Biochemist: The target is a glutaredoxin from Ranunculaceae: MLELYERRCPPGGKNSVIVYKTSGGNKKAIEDFNEIVFKFHLEQIEFTVRDIYEDLRFRNELAKVLGKKDVKAPVVSVKGRLIGGLDEVEKLSYEELAILFHGIPKKYKEESDD

The starting antibody Fv is: VH: QVQLVQSGAEVKKPGSSVKVSCKASGGSLRISLVSWVRQAPGQGLEWMGWIIQLFDATNYAQKFQGRVIITADESSNTAYMELNSLKSEDTAVYYCAKLARLRNSSGGLTSQDYFDIWGQGTMVTVSS VL: DIVLTQTPLSLPVSLGDQASISCRSSQSLLDRKGNNNLHWYLQKPGQSPKLLIYKASNRASGVPDRFSGSGSGTDFTLKISRVEAEDLGVYFCSQGNQRGTFTFGAGTKLELK

Predicted starting complex, target first:
């Protein structure tokens, strides 16, 4: 399954989920990012956000991940593999999501309030 | 159990802004999806937007895009909704609410897509 | 956006009656996990909404068994087997669209004849 995704590992991406966003993007880019965040939140996926508008180092990093200079966000990278944007995330089955995100360290400790 | 307590009622003039607070106790809002929903007098419920503080992520209903700003402050465990350029049709009760998080049979805590905890509501009256 | 259409908008009853409220969705709410993501809230006069039924048929904590939810896909029903005074108020169906947006039905007011 993971071998179907092109391996282009950003710095710190080997054991993490990274979502690239652009806060200066058009309406679609912002909406797509928010939908990815919502989907990952419901599935309890731990991820980090890298904003290519706020930090040109992230824009250059994403250009290397995509292999091109004209970068578009959002883009999801999982354990050093390029997944893509919302369209690619939406094509993933429940089983594929479970395999893809297996072994990602939790960023925060899960606690019951009850 | 998490409890949500909102700031008091406000009376505003058209063209002004209002900022309503939603303070949590009994748990942190950091990992929760907190949403704002309003209800004009005698009307139904209207979703405005949400925030997930952990991811610095917000989403706004198209109707409110450009006028609403939803924020959160971790140190005070409080979410905020600011509505700008107020008009008389913005007269409503404003609620904050959080998504349910339930423990599944394997012991994991999962977010749901429904609201289990609501604040008491904040009446905002816009009149000239 | 997903539109939820509730019928009736007003439901006058006598205490002890059976009540039935319908919610129809413009799109299927059945997800790939097999859940019907349609939820019901009760708002009593002067109060905030309170969760009643989640995922079409599951009663929230503390909700009496005289409340039942059913339905699948686009058509959903909330039933109250014997209406009590504490059941009076406005009932809203809701969906939490897996695309990060939320919508509500217009509400059904359950009131005494």
């Amino acid at each position: 399954m993971l071998e179907l995704y092109e391996r282009r590992c950003p710095p710190g991406g080997k054991n993490s989920v990274i979502v690239y966003k652009t806060s200066g993007g058009n309406k679609k880019a912002i909406e797509d990012f928010n939908e990815i965040v919502f989907k990952f939140h419901l599935e309890q996926i731990e991820f980090t956000v890298r904003d290519i508008y706020e930090d040109l180092r992230f824009r250059n990093e994403l250009a290397k991940v995509l292999g091109k200079k004209d970068v578009k966000a959002p883009v999801v990278s999982v354990k050093g593999r390029l997944i893509g944007g919302l369209d690619e995330v939406e094509k993933l089955s429940y089983e594929e999501l479970a395999i893809l995100f297996h072994g990602i360290p939790k960023k925060y400790k899960e606690e019951s309030d009850d | 159990q998490v409890q949500l307590v909102q700031s008091g009622a406000e009376v505003k003039k058209p063209g002004s802004s209002v900022k309503v607070s939603c303070k949590a106790s009994g748990g942190s809002l950091r990992i929760s999806l907190v949403s704002w929903v309003r209800q004009a007098p005698g009307q139904g419920l209207e979703w405005m937007g949400w925030i997930i503080q952990l991811f610095d992520a917000t989403n706004y209903a198209q109707k409110f895009q450009g006028r609403v700003i939803i924020t959160a402050d971790e140190s005070s465990n409080t979410a905020y909704m600011e509505l700008n350029s107020l008009k008389s049709e913005d007269t409503a009760v404003y609620y904050c609410a959080k998504l349910a998080r339930l423990r599944n049979s394997s012991g994991g805590l999962t977010s749901q897509d429904y609201f289990d905890i609501w604040g008491q509501g904040t009446m905002v009256t816009v009149s000239s | 956006d997903i539109v939820l259409t509730q019928t009736p908008l007003s439901l006058p009853v006598s205490l002890g009656d059976q009540a039935s409220i319908s919610c129809r969705s413009s799109q299927s709410l059945l997800d790939r996990k097999g859940n019907n993501n349609l939820h019901w809230y009760l708002q009593k006069p002067g109060q905030s909404p309170k969760l009643l039924i989640y995922k079409a048929s599951n009663r929230a904590s503390g909700v009496p068994d005289r409340f039942s939810g059913s339905g699948s896909g686009t058509d959903f029903t909330l039933k109250i087997s014997r209406v009590e005074a504490e059941d009076l108020g406005v009932y809203f169906c809701s969906q939490g669209n897996q695309r990060g947006t939320f919508t509500f039905g217009a509400g059904t007011k359950l009131e005494l004849k």

Where do they meet?

Structural biologist: Mainly along a target helix bearing Asn34, Val37, Phe38 and His41, with nearby Phe47, Tyr94 and Tyr108. Numbering is sequential along each chain; binder residues are marked VH or VL, and the others are the target's. All structures and effects on binding here are computed predictions, not measurements.

Biochemist: What does the first trial give, with VH leucine 54 to phenylalanine and arginine 101 to alanine?

Structural biologist: Predicted affinity decreases. VH Leu54 originally rests against Tyr108, while VH Arg101 only grazes His41 and Gln44. The variant cannot be placed reliably, so its contacts offer no explanation.

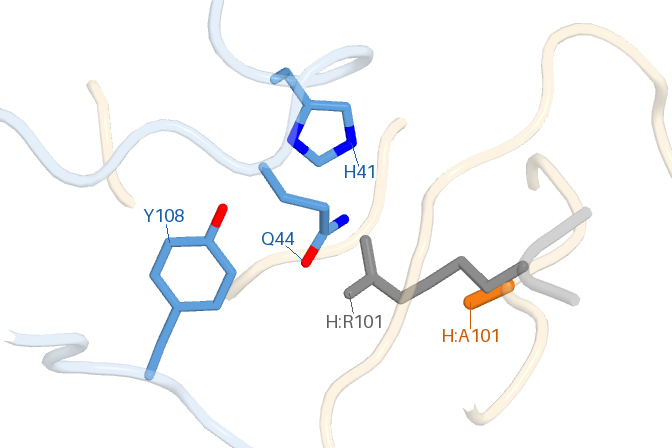
VH arginine 101 to alanine near target His41, Gln44 and Tyr108, with the old side chain gray, the new one orange and target residues blue. In every panel, a dashed line is a polar contact in that particular model; only those that persist from model to model count as bonds in the text.

Biochemist: And VH alanine 57 to tryptophan and arginine 103 to proline, with VL arginine 32 to serine?

Structural biologist: That falls far behind in the prediction, again with an uncertain pose. Tryptophan may crowd Val37 where alanine fits, proline may distort CDR-H3, and serine may lose the arginine's hydrogen bond to the Leu92 backbone.

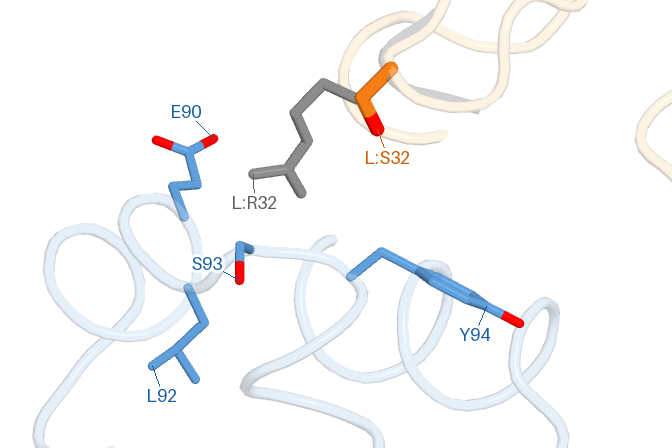
VL arginine 32 to serine, overlaid on the earlier pose, near target Glu90, Leu92 and Tyr94.

Biochemist: What about VH phenylalanine 55 to tyrosine and leucine 109 to isoleucine?

Structural biologist: Predicted affinity increases, making this the running best. Tyrosine keeps the ring against Val37 and Phe47. VH Ile109 gives up a backbone hydrogen bond to Gln44 and lies along Glu110 to Ser112, while VH Lys98 and VH Arg101 engage target Asp113. Holding this acidic tail may help.

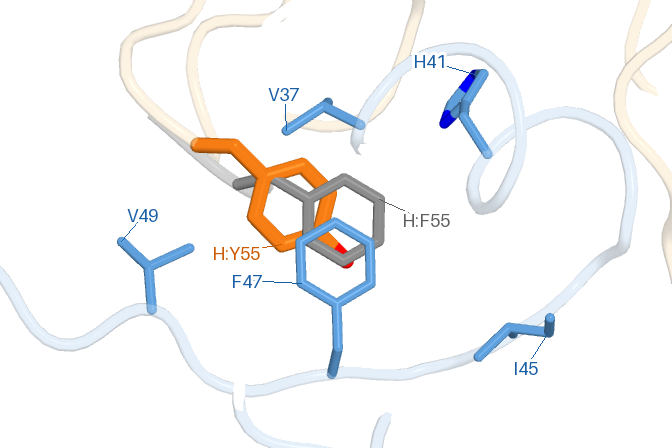
VH phenylalanine 55 to tyrosine beside target Val37, Phe47 and Val49.

Biochemist: Then VH isoleucine 31 to tyrosine and isoleucine 109 to phenylalanine, with VL phenylalanine 102 to methionine?

Structural biologist: Predicted affinity drops sharply. VH Tyr31 moves from Glu110 to His41 and Tyr108, VH Phe109 regains the Gln44 bond, and VL Met102 still meets Phe38. However, VH Lys98 and VH Arg101 release target Asp113, which pairs with VH Arg103 instead, and VL Arg32 nears the like-charged Lys39. Either rearrangement could cost.

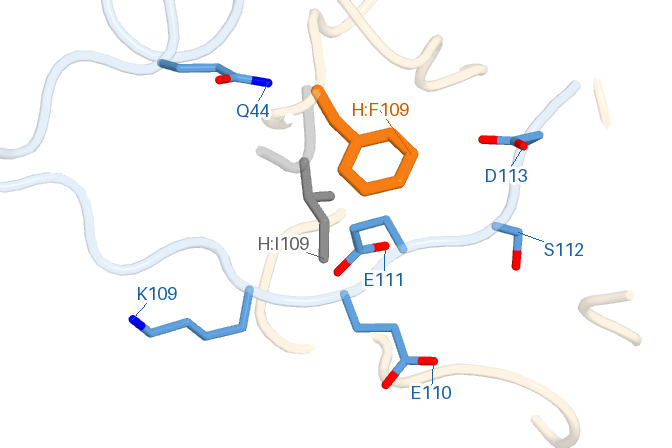
VH isoleucine 109 to phenylalanine near target Gln44, Glu110 and Glu111.

Biochemist: How do VH arginine 101 to lysine and VL arginine 99 to serine fare?

Structural biologist: They come out ahead in the prediction and join the running best. Lysine keeps the backbone bonds to target Asp113 and adds a salt bridge to Glu110, a plausible gain. At VL 99, both residues only brush Glu35.

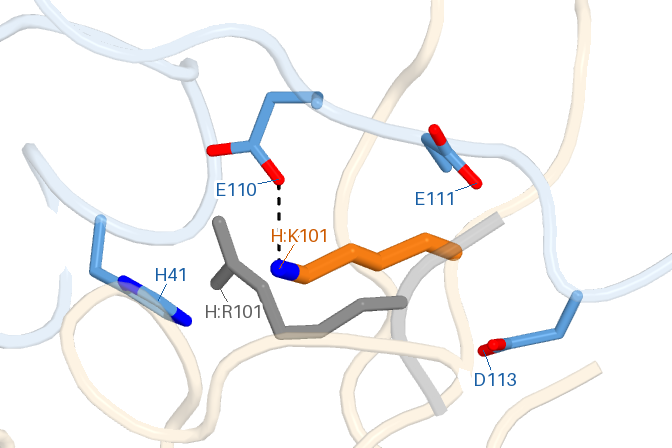
VH arginine 101 to lysine near target Glu110 and Asp113.

Biochemist: And VH alanine 100 to glycine with VL glutamine 98 to serine?

Structural biologist: The pair is predicted to be harmless, but is not kept. VH 100 skims target Asp113 either way, and VL Ser98 gains only faint contact with Glu35, Phe38 and Lys39.

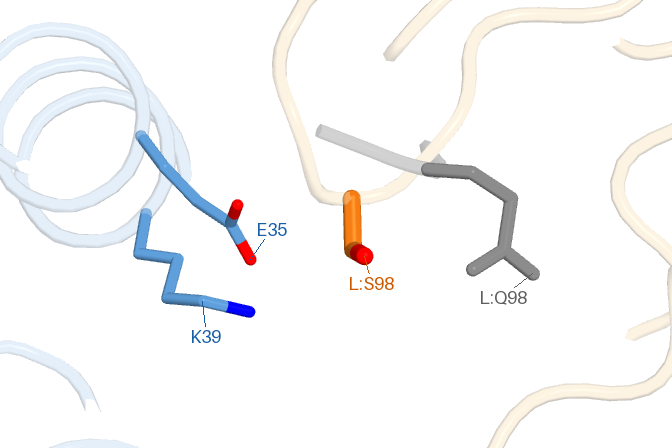
VL glutamine 98 to serine near target Glu35 and Lys39.

Biochemist: What of VH leucine 102 to arginine and aspartate 113 to threonine, plus VL arginine 32 to lysine?

Structural biologist: Predicted affinity rises, and all are carried forward. Oddly, each position loses contact: VH 102 with Asp114, VH 113 its slight touch on Phe38 and Leu42, and VL 32 its hydrogen bonds to the Glu90 and Leu92 backbones. The benefit may be indirect, since VH Ser111 gains bonds to the His41 and Leu42 backbones.

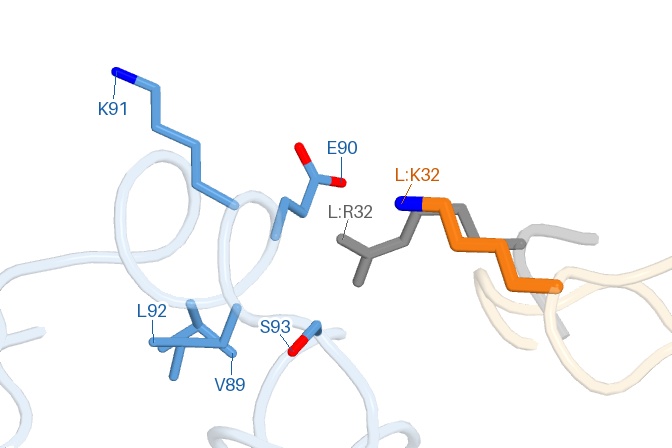
VL arginine 32 to lysine near target Glu90 and Leu92.

Biochemist: Suppose VH isoleucine 31 to asparagine accompanies VH lysine 101 to arginine?

Structural biologist: Predicted affinity holds about level, so the running best stays. Asparagine gives up isoleucine's packing against Tyr108 and Glu110. Arginine restores backbone bonds to target Asp113, which the lysine no longer makes in the running best. These effects may cancel.

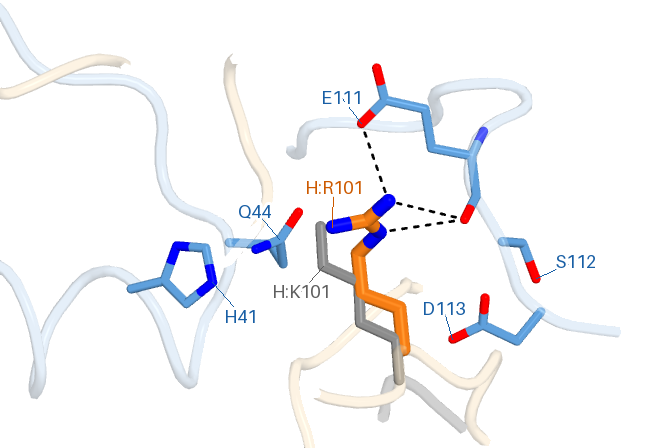
VH lysine 101 to arginine near target His41, Gln44 and Asp113.

Biochemist: And VH serine 32 to tyrosine, with VL lysine 32 to alanine and glycine 100 to glutamate?

Structural biologist: The combination is predicted to be harmful. VH Tyr32 gains a hydrogen bond to target Asp113, but neighboring VH Ile31 leaves Tyr108, and VL Ala32 loses a faint touch on Glu90. VL Glu100 bonds to the Glu35 backbone, yet puts acid beside acid, which probably repels.

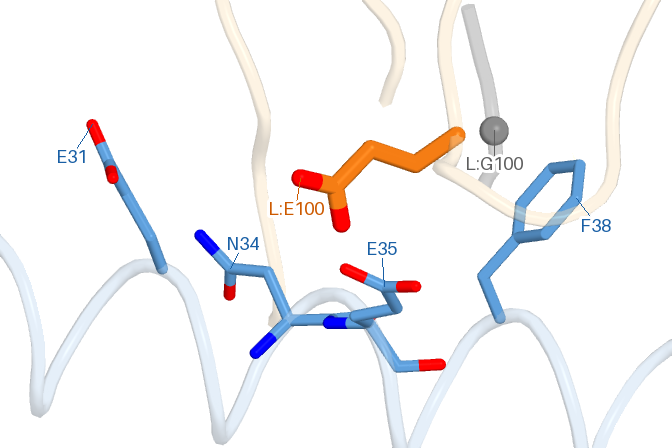
VL glycine 100 to glutamate near target Glu35 and Phe38.

Biochemist: What happens with VH serine 28 to alanine and serine 111 to lysine?

Structural biologist: The prediction hardly moves, and neither is kept. VH 28 stays clear of the target. VH Lys111 swaps serine's hydrogen bonds with His41, Leu42 and Gln44 for a salt bridge to Glu43, apparently an even trade.

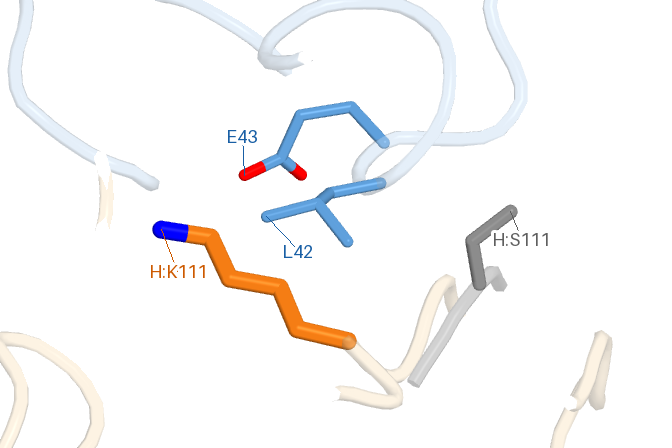
VH serine 111 to lysine, with the old binder overlaid on the new pose, near target Leu42 and Glu43.

Biochemist: How about VH tyrosine 55 to proline and aspartate 56 to asparagine, with VL phenylalanine 102 to leucine?

Structural biologist: Predicted affinity decreases greatly. Proline loses tyrosine's contact with Val37 and its hydrogen bond to the Phe47 backbone, while VH 56 remains unengaged. VL Leu102 no longer holds Phe38. Stripping aromatic rings from both hydrophobic patches is the likely cause.

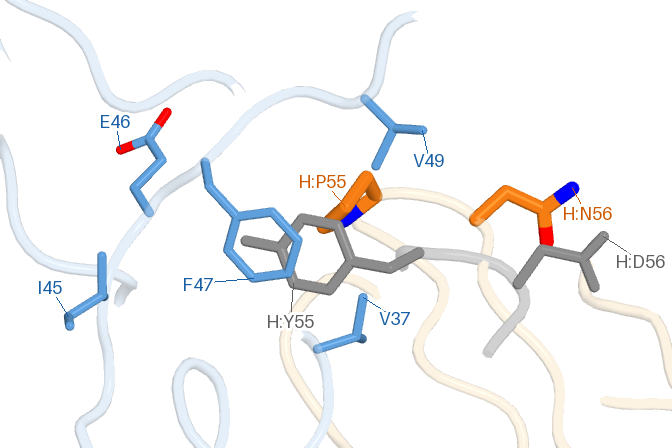
VH tyrosine 55 to proline and aspartate 56 to asparagine near target Val37, Phe47 and Val49.

Biochemist: And VH aspartate 56 to leucine with VL serine 99 to proline?

Structural biologist: This comes out behind in the prediction. Leucine gains only a glancing contact with Lys21. In the running best, VL Ser99 hydrogen-bonds to Glu35; proline touches it but cannot donate that bond. VL Gln98 also loses its backbone bond to Lys39, suggesting a disturbed loop.

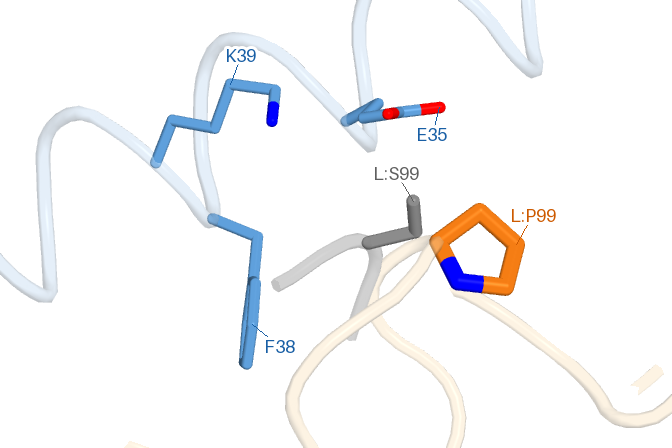
VL serine 99 to proline near target Glu35, Phe38 and Lys39.

Biochemist: What do VH serine 28 to tyrosine and arginine 30 to phenylalanine do?

Structural biologist: Predicted affinity is essentially unchanged, so they are dropped. Both rings settle against Tyr108, giving VH 28 a new contact, but the arginine's hydrogen bond to Tyr108 disappears, perhaps offsetting that.

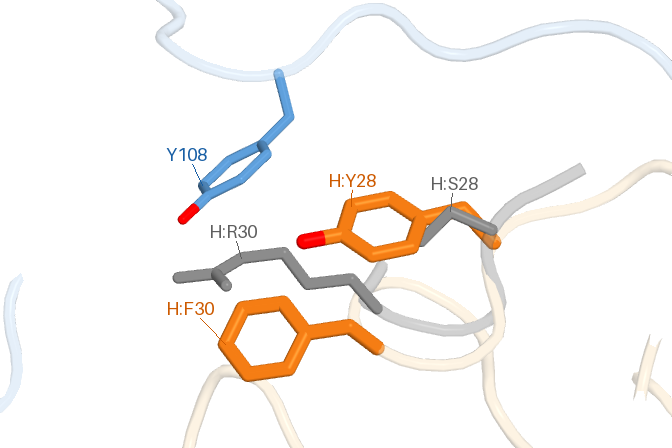
VH serine 28 to tyrosine and arginine 30 to phenylalanine beside target Tyr108.

Biochemist: And VH leucine 33 to tyrosine, leucine 54 to phenylalanine and tyrosine 55 to lysine?

Structural biologist: Together they are predicted to be harmful. VH Tyr33 adds a hydrogen bond to His41, and VH Lys55 keeps the Phe47 backbone bond but loses Val49. The pose shifts: VH Phe54 sits against His41, and VH 30, 31 and 54 all leave Tyr108, which may explain the decline.

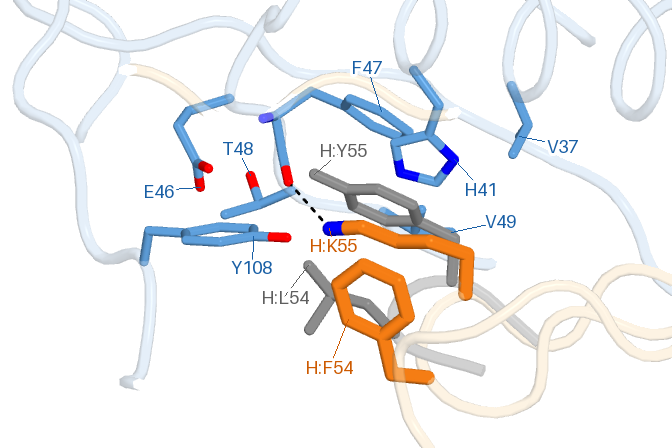
VH leucine 54 to phenylalanine and tyrosine 55 to lysine near target His41, Phe47 and Tyr108.

Biochemist: Which design is best overall?

Structural biologist: The one carrying VH Tyr55, Lys101, Arg102, Ile109 and Thr113, with VL Lys32 and Ser99. It is predicted to bind far better than the start, with a confidently modelled interface: VH: QVQLVQSGAEVKKPGSSVKVSCKASGGSLRISLVSWVRQAPGQGLEWMGWIIQLYDATNYAQKFQGRVIITADESSNTAYMELNSLKSEDTAVYYCAKLAKRRNSSGGITSQTYFDIWGQGTMVTVSS VL: DIVLTQTPLSLPVSLGDQASISCRSSQSLLDKKGNNNLHWYLQKPGQSPKLLIYKASNRASGVPDRFSGSGSGTDFTLKISRVEAEDLGVYFCSQGNQSGTFTFGAGTKLELK

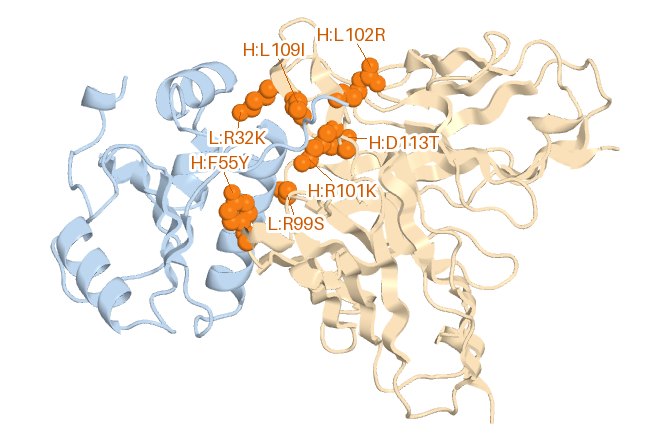
The final complex, target pale blue and binder pale orange, with side chains that differ from the start as orange spheres.

Biochemist: So what does this target want?

Structural biologist: The predictions favor a hydrophobic core: VH Leu33, VH Trp50 and VL Phe102 around Phe38, VH Ile52 and compact VH Ala57 against Val37, and VH Tyr55 over Phe47 and Val49. VH Arg30, Ile31 and Leu54 cover Tyr108. Polar partners complete the rim: VH Ser111 for His41, VL Ser99 for Glu35 and VL Lys33 for Glu43.

They disfavor losing the rings at VH 55 and VL 102, extra bulk at VH 54 or 57, proline at the loop positions tried, and an acid beside Glu35. Since substitutions always come in groups, each individual preference remains an inference.